# Substitutions in a helical minibinder against a DUF2383 protein

A lone phenylalanine stood out among the methionines and valines of a mostly helical site on the target, a DUF2383 domain-containing protein from Eubacteriales. The starting design was a 68-residue minibinder that faced this site with two helices. All structures and binding changes described here were computed, not observed.

Target sequence: MQDTELLQFVHETAEMGIEGLQNVVGQADDRLRESIHSQISEYENISRRSAQMLRSKGETPKEPALMARVSSEVMSTVQTLADPSSSKIAEMVIKGNQMGITKGLKHLHDYAGNDSQVRSLAEELLATEQSNVEQMKPFL

Starting binder sequence: SELERQIERVSNALEPLQREYDRRAADLADGDDDADADEADMLEDQLEWAYSILDWLYELLERERAAQ

Predicted complex (target, then binder):
Amino acid sequence: MQDTELLQFVHETAEMGIEGLQNVVGQADDRLRESIHSQISEYENISRRSAQMLRSKGETPKEPALMARVSSEVMSTVQTLADPSSSKIAEMVIKGNQMGITKGLKHLHDYAGNDSQVRSLAEELLATEQSNVEQMKPFL
Amino acid sequence: SELERQIERVSNALEPLQREYDRRAADLADGDDDADADEADMLEDQLEWAYSILDWLYELLERERAAQ
Repeated sequence: MQDTELLQFVHETAEMGIEGLQNVVGQADDRLRESIHSQISEYENISRRSAQMLRSKGETPKEPALMARVSSEVMSTVQTLADPSSSKIAEMVIKGNQMGITKGLKHLHDYAGNDSQVRSLAEELLATEQSNVEQMKPFL
Repeated sequence: SELERQIERVSNALEPLQREYDRRAADLADGDDDADADEADMLEDQLEWAYSILDWLYELLERERAAQ
């Protein structure tokens, strides 16, 4: 896996992180909502930085429109069901984050490039996803 | 029922994602070197996530019908 492949993964994952957190922010209490806004800001920062690095390497950042639409429709459906538990919503978000964490770990292992800024950004994304899982645990 | 409508809504939202995954998977199987294996993998993960929720919605529907 080379620089631009890892950066595209980072960019799309950050964009999906923003989408996933935006889908749940309206249902969070005041303290958790503040934490979610902070995490959205972290994902937005990662998205901008990955896009900048991609463009500097001659690549156009991918936009995960279809995946984001599916995430939004699924979460909206769950939220409109009579009495969906916060626990089920947290479970769904954690499951999505764990898939991204597993793939991120594999991509970092397979990364054959030598750009320390690219590697560091992917490690930052991984830490952000792990922090998001920890923030969702009290809702389980 | 409302649950049946919500299942249909999720199923309809999945259709274009499934088609995109199928197209990319076919390109990879044909050895198209422009095919993006990482994107296909991300689409597959998203499909798996959404299908696990659809399965849960079908379980809810089964409970609703059994309670009638």

Each mutant was built from the best design so far, the incumbent, and compared with it.

## M42L

Leucine replaced binder M42, which lay in helix 2 against target F9, E12 and M67. The substitution was computed to be unfavorable and was dropped. Leucine kept the same partners, so the contacts did not explain the result; methionine's flexible, unbranched chain may simply have fitted better.

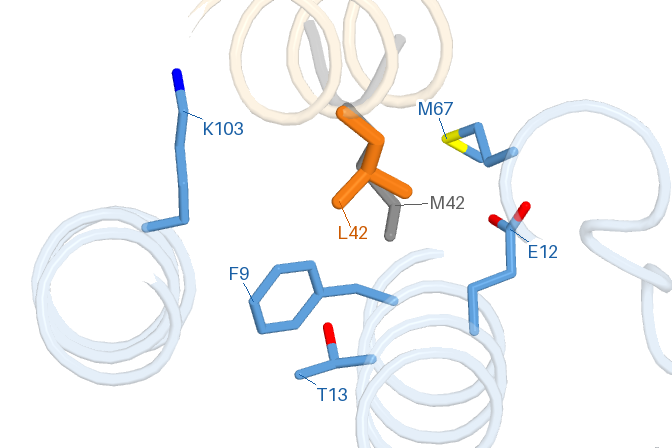
M42L near target F9, E12 and M67, with the old side chain in gray, the new one in orange and target residues in blue. Dashes in these pictures mark polar contacts in a single prediction; a bond that most other predictions lack is treated as absent in the text.

## M42Q

The same methionine, with its packing on target F9, E12 and M67, was changed to glutamine. This was predicted to destabilize the complex, and methionine stayed. Glutamine only grazed target E12 and K62, and the binder shifted, separating its V10 from target V74 and its L17 from target M67. A polar amide probably could not anchor this largely nonpolar patch.

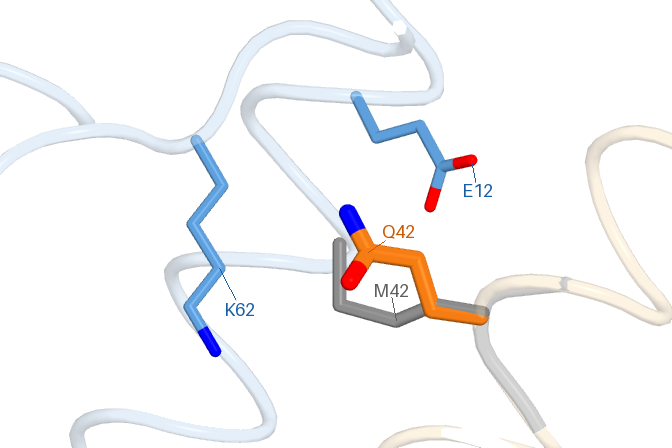
M42Q near target E12 and K62, with the old binder overlaid on the new pose.

## Q46L

Binder Q46, in helix 2, rested on target M67 and hydrogen-bonded to its backbone. Leucine here was computed to be unfavorable, leaving the starting design as the incumbent. It lay against target M16 and M67, but its side chain could form no hydrogen bond, a loss the added packing apparently did not repay.

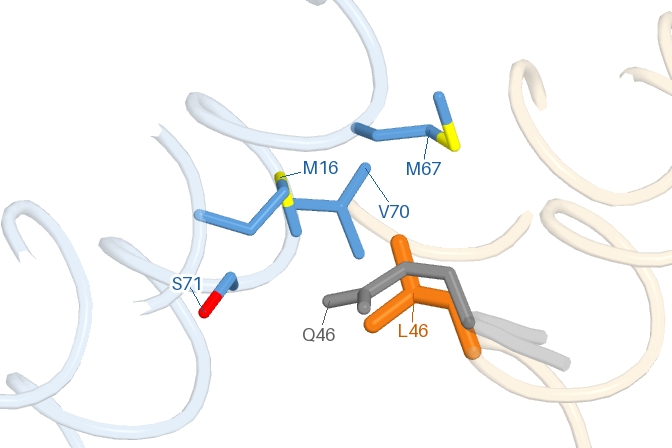
Q46L with target M16, M67, V70 and S71.

## D45S+L57M

Both substitutions fell in binder helix 2, where D45 formed a salt bridge with target K103 and L57 lightly brushed target T77 and L81. Together they were predicted to stabilize the complex, and the mutant became the incumbent.

Serine hydrogen-bonded to target K103 and met M16, while methionine settled on target T77. Binder E44 took over the salt bridge, and binder W49 left target S71 and M75 for G20. A smaller residue at position 45 may have let the helix seat differently, although neither substitution could be credited alone.

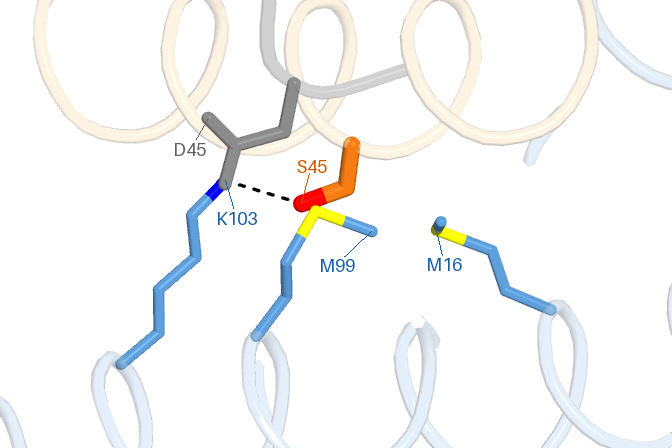
D45S with target M16, M99 and K103.

## I53V

Valine shortened binder I53, a helix 2 residue nestled against target V74, V78 and M92. The change was computed to be unfavorable and was not kept. Valine reached only target V74, suggesting that isoleucine's extra carbon was needed to span this hydrophobic surface.

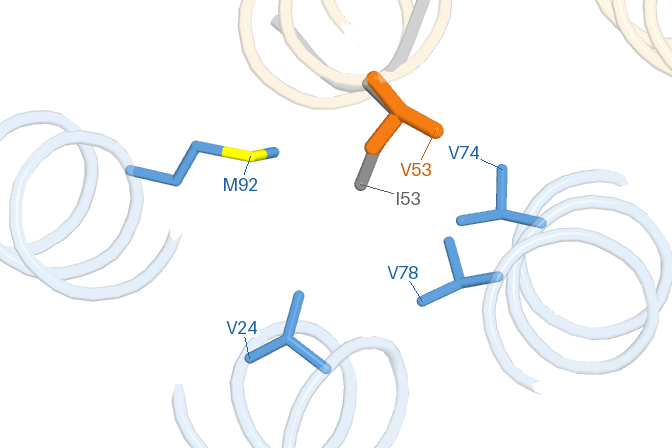
I53V among target V24, V74, V78 and M92.

## W49N

In the incumbent, W49 of helix 2 lay across target G20, V24 and M92 and hydrogen-bonded to target N23. Replacing it with asparagine was predicted to destabilize the complex severely, so tryptophan remained. Asparagine made only faint contact with target M16, G96 and M99. A glycine leaves a hollow on a helix surface, and the broad indole ring probably covered the one at target G20 as a small amide could not.

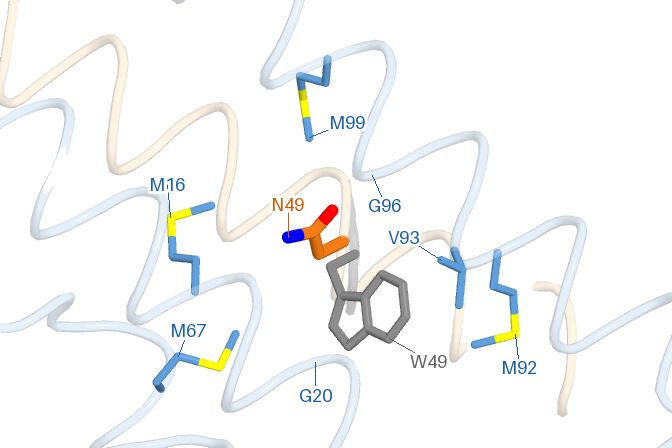
W49N with target M16, G20, M92, G96 and M99.

## L14R+W49Q

Arginine replaced binder L14, a helix 1 residue in marginal contact with target V70, and glutamine replaced the tryptophan on target G20, N23, V24 and M92. The pair was computed to be unfavorable and was discarded.

Arginine remained marginal, whereas glutamine turned to target M16 and M67. Binder S52 and I53 also lost their hold on target M92. Removal of the indole was the likelier cause, given W49N, but the arginine's effect was not separated from it.

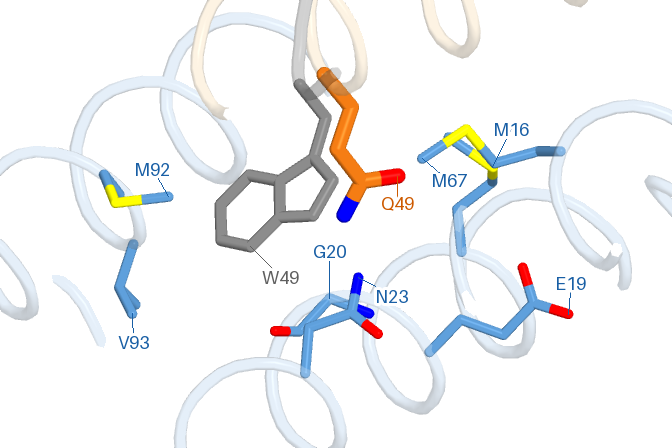
W49Q with target M16, G20, N23, M67 and M92.

## P16Y

Binder P16, in helix 1, had no consistent contact with the target. Tyrosine in its place was predicted to destabilize the complex, and proline was retained. The new ring leaned on target L66 and R69, and removing a proline usually helps a helix, so neither the contacts nor helix chemistry accounted for the outcome.

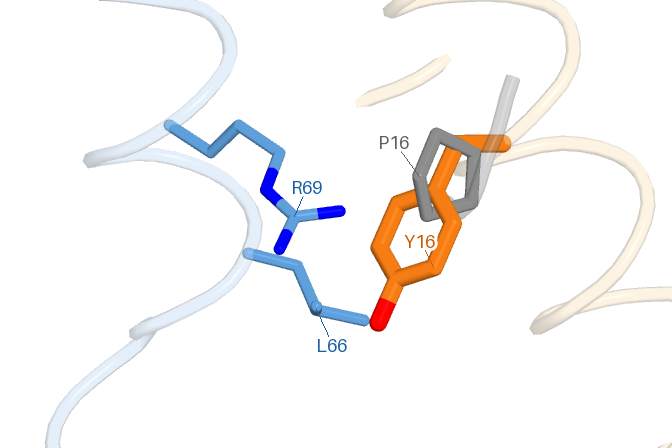
P16Y beside target L66 and R69.

## Q6R+S45D

Binder Q6, which touched target T77 and hydrogen-bonded to T80 from helix 1, became arginine. Binder S45, the partner of target M16 and K103, reverted to aspartate. The combination was computed to be unfavorable, and the incumbent stood.

Arginine preserved the glutamine's contacts. Aspartate regained its salt bridge to target K103 but left M16, and binder E44 lost its own bridge to that lysine. This was consistent with a preference for a small, neutral residue at position 45, without proving it.

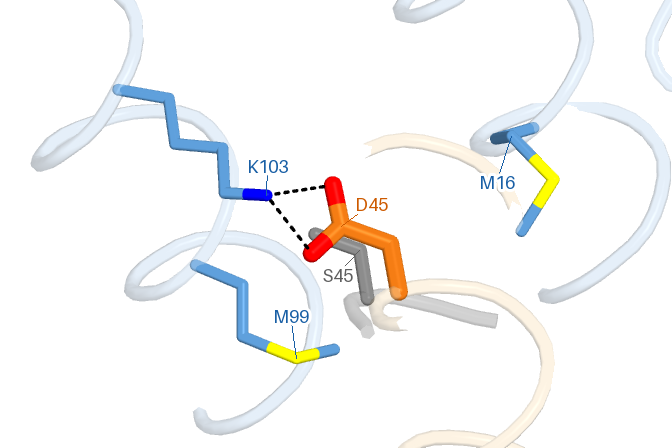
S45D with target M16, M99 and K103.

## V10F+W49H

Phenylalanine replaced binder V10, which faced target E73, V74 and T77 from helix 1. Histidine replaced binder W49, which engaged target G20, N23, V24 and M92. Predicted to destabilize the complex, the mutant was set aside.

Phenylalanine kept valine's partners, but histidine exchanged all of tryptophan's for target V74. A smaller aromatic ring thus seemed unable to stand in for the indole, though added bulk at position 10 may also have contributed.

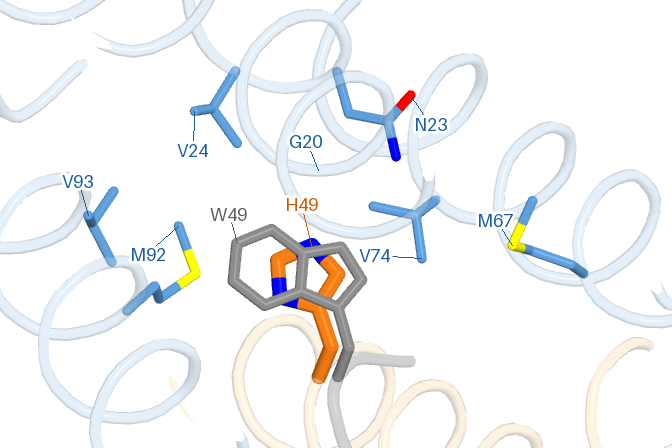
W49H with target G20, N23, V24, V74 and M92.

## A50N

Binder A50, in helix 2, scarcely reached target V70. Asparagine here was computed to be favorable and was carried forward. It made only glancing contact with target N23, V70 and V74, while binder I53 gained packing on target N23 and binder M57 slipped off target T77. The asparagine's own contacts explained little, and the benefit may have come from a small adjustment of neighboring side chains.

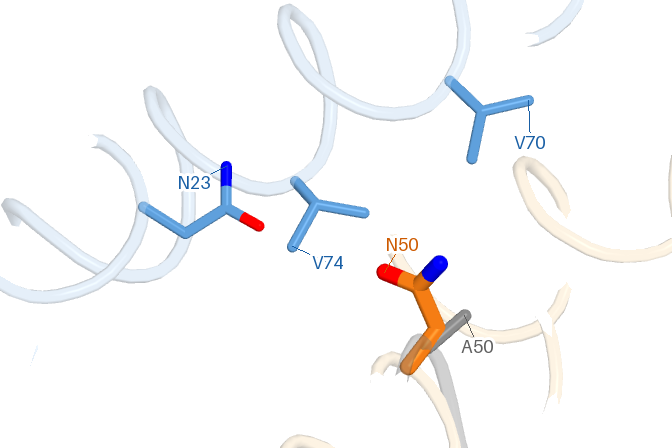
A50N near target N23, V70 and V74.

## D41E

Glutamate lengthened binder D41, a helix 2 residue linked to target K103 by a backbone hydrogen bond. The substitution was computed to be roughly neutral and was not adopted. Glutamate kept that bond, lay along target K103 and H107, and hydrogen-bonded to the histidine. The cost of ordering and desolvating a longer charged chain may have offset these additions.

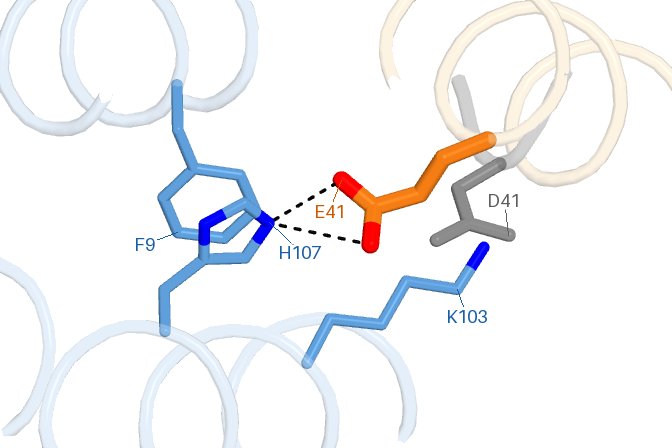
D41E with target F9, K103 and H107.

## N50A+M57L

Two binder positions returned to their starting residues: N50, loosely touching target N23, V70 and V74, and M57, now resting on target L81. The double reversion was predicted to destabilize the complex and was rejected.

Alanine only skimmed target V70, leucine met target T77, and binder I53 lost target N23. The result agreed with the earlier predicted gain from A50N and left the contribution of position 57 unresolved.

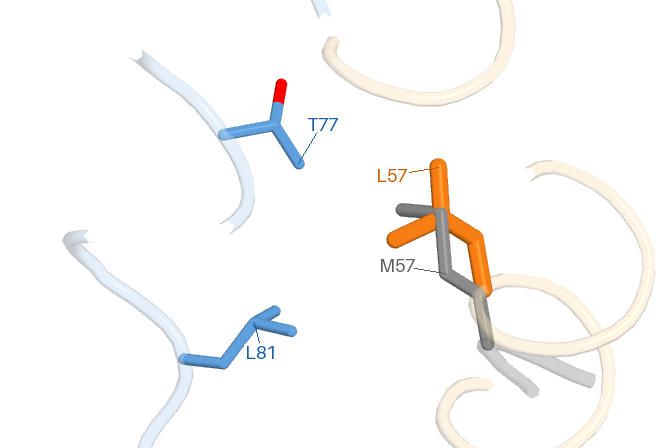
M57L beside target T77 and L81.

## W56A

Alanine truncated binder W56, which spread from helix 2 over target Q27, V78, K88, I89 and M92. This was computed to be unfavorable, and tryptophan was kept. Alanine retained only target K88. Farther along the helix, binder L60 lost target L81 and binder R63 lost its salt bridge with target D83, suggesting that the ring also held this end of the helix in place.

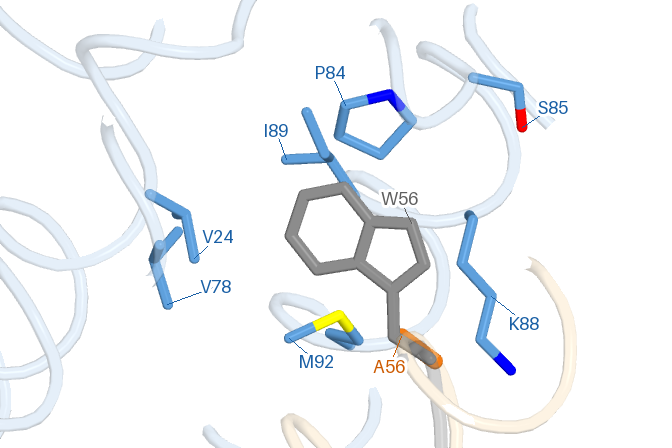
W56A with target V78, K88, I89 and M92.

## S52Q

Binder S52, in helix 2, sat against target M92. Its replacement by glutamine was predicted to stabilize the complex, giving a new incumbent. Glutamine stayed on target M92, hydrogen-bonded to its backbone and extended to target K95, although binder L17 lost contact with target V70. The longer chain probably supplied both packing surface and the reach needed for the hydrogen bond.

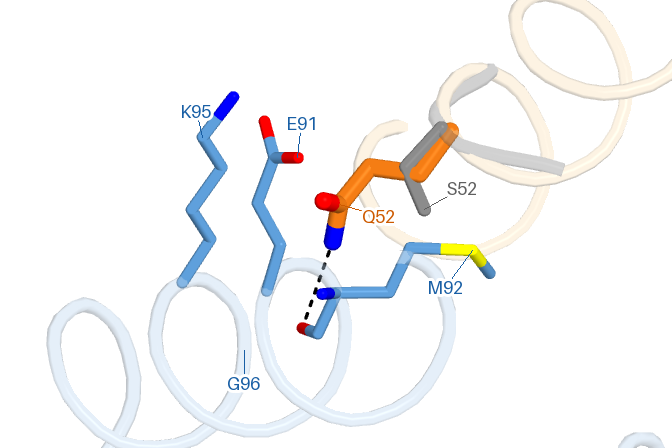
S52Q with target E91, M92, K95 and G96.

## N50A+Q52A

Alanines replaced binder N50, in slight contact with target V70 and V74, and binder Q52, which engaged target M92 and K95. The mutant was computed to be strongly unfavorable, and both amides were retained.

The alanines hardly reached target V70 and M92, respectively. Binder Q46 also lost its hydrogen bond to the backbone of target A65, binder W49 lost target V93, and binder I53 lost target N23. The two amides may therefore have supported the fit of the surrounding helix, but their shares could not be separated.

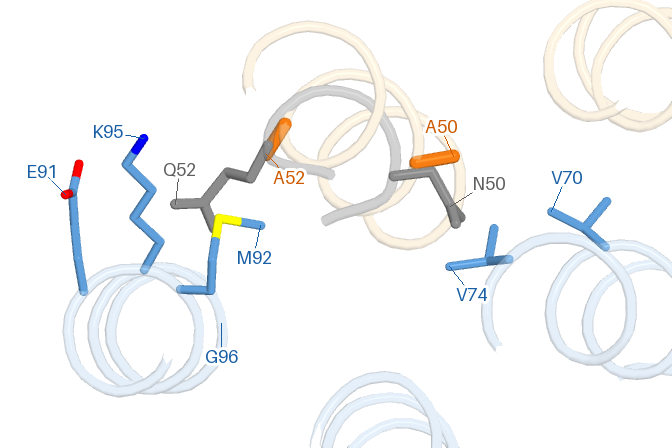
N50A+Q52A with target V70, V74, M92 and K95.

## D45S+A50N+S52Q+L57M

The best design overall carried these four substitutions, all in helix 2. Its binding was computed to be far more favorable than that of the starting design, and its interface was predicted with confidence.

Final binder sequence: SELERQIERVSNALEPLQREYDRRAADLADGDDDADADEADMLESQLEWNYQILDWMYELLERERAAQ

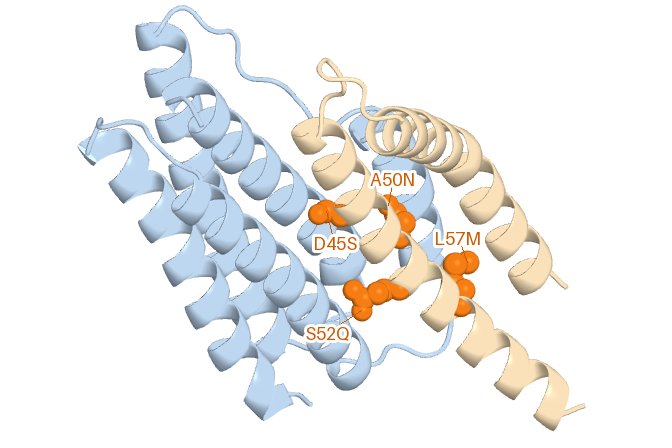
The final complex, with the target in pale blue, the binder in pale orange and side chains that differ from the start as orange spheres.

The predictions favored an interface carried by large hydrophobic side chains on binder helix 2. These were methionine at 42 against target F9 and M16, tryptophan at 49 over target G20, V24 and M92, isoleucine at 53 on target V74 and V78, and tryptophan at 56 against target V78, I89 and M92. Helix 1 added contacts with target L66, E73, T77 and T80.

Between these anchors, the predictions favored neutral polar residues: glutamines at binder positions 46 and 52 that hydrogen-bonded to the target backbone, and asparagine at 50. Serine at 45 and methionine at 57 were supported only as a pair. The changes to avoid were shrinking the anchors, especially binder W49, replacing binder M42 with a branched or polar residue, and trading a hydrogen bond to the backbone for nonpolar packing. Extra peripheral contacts, as at binder positions 16 and 41, brought no predicted gain.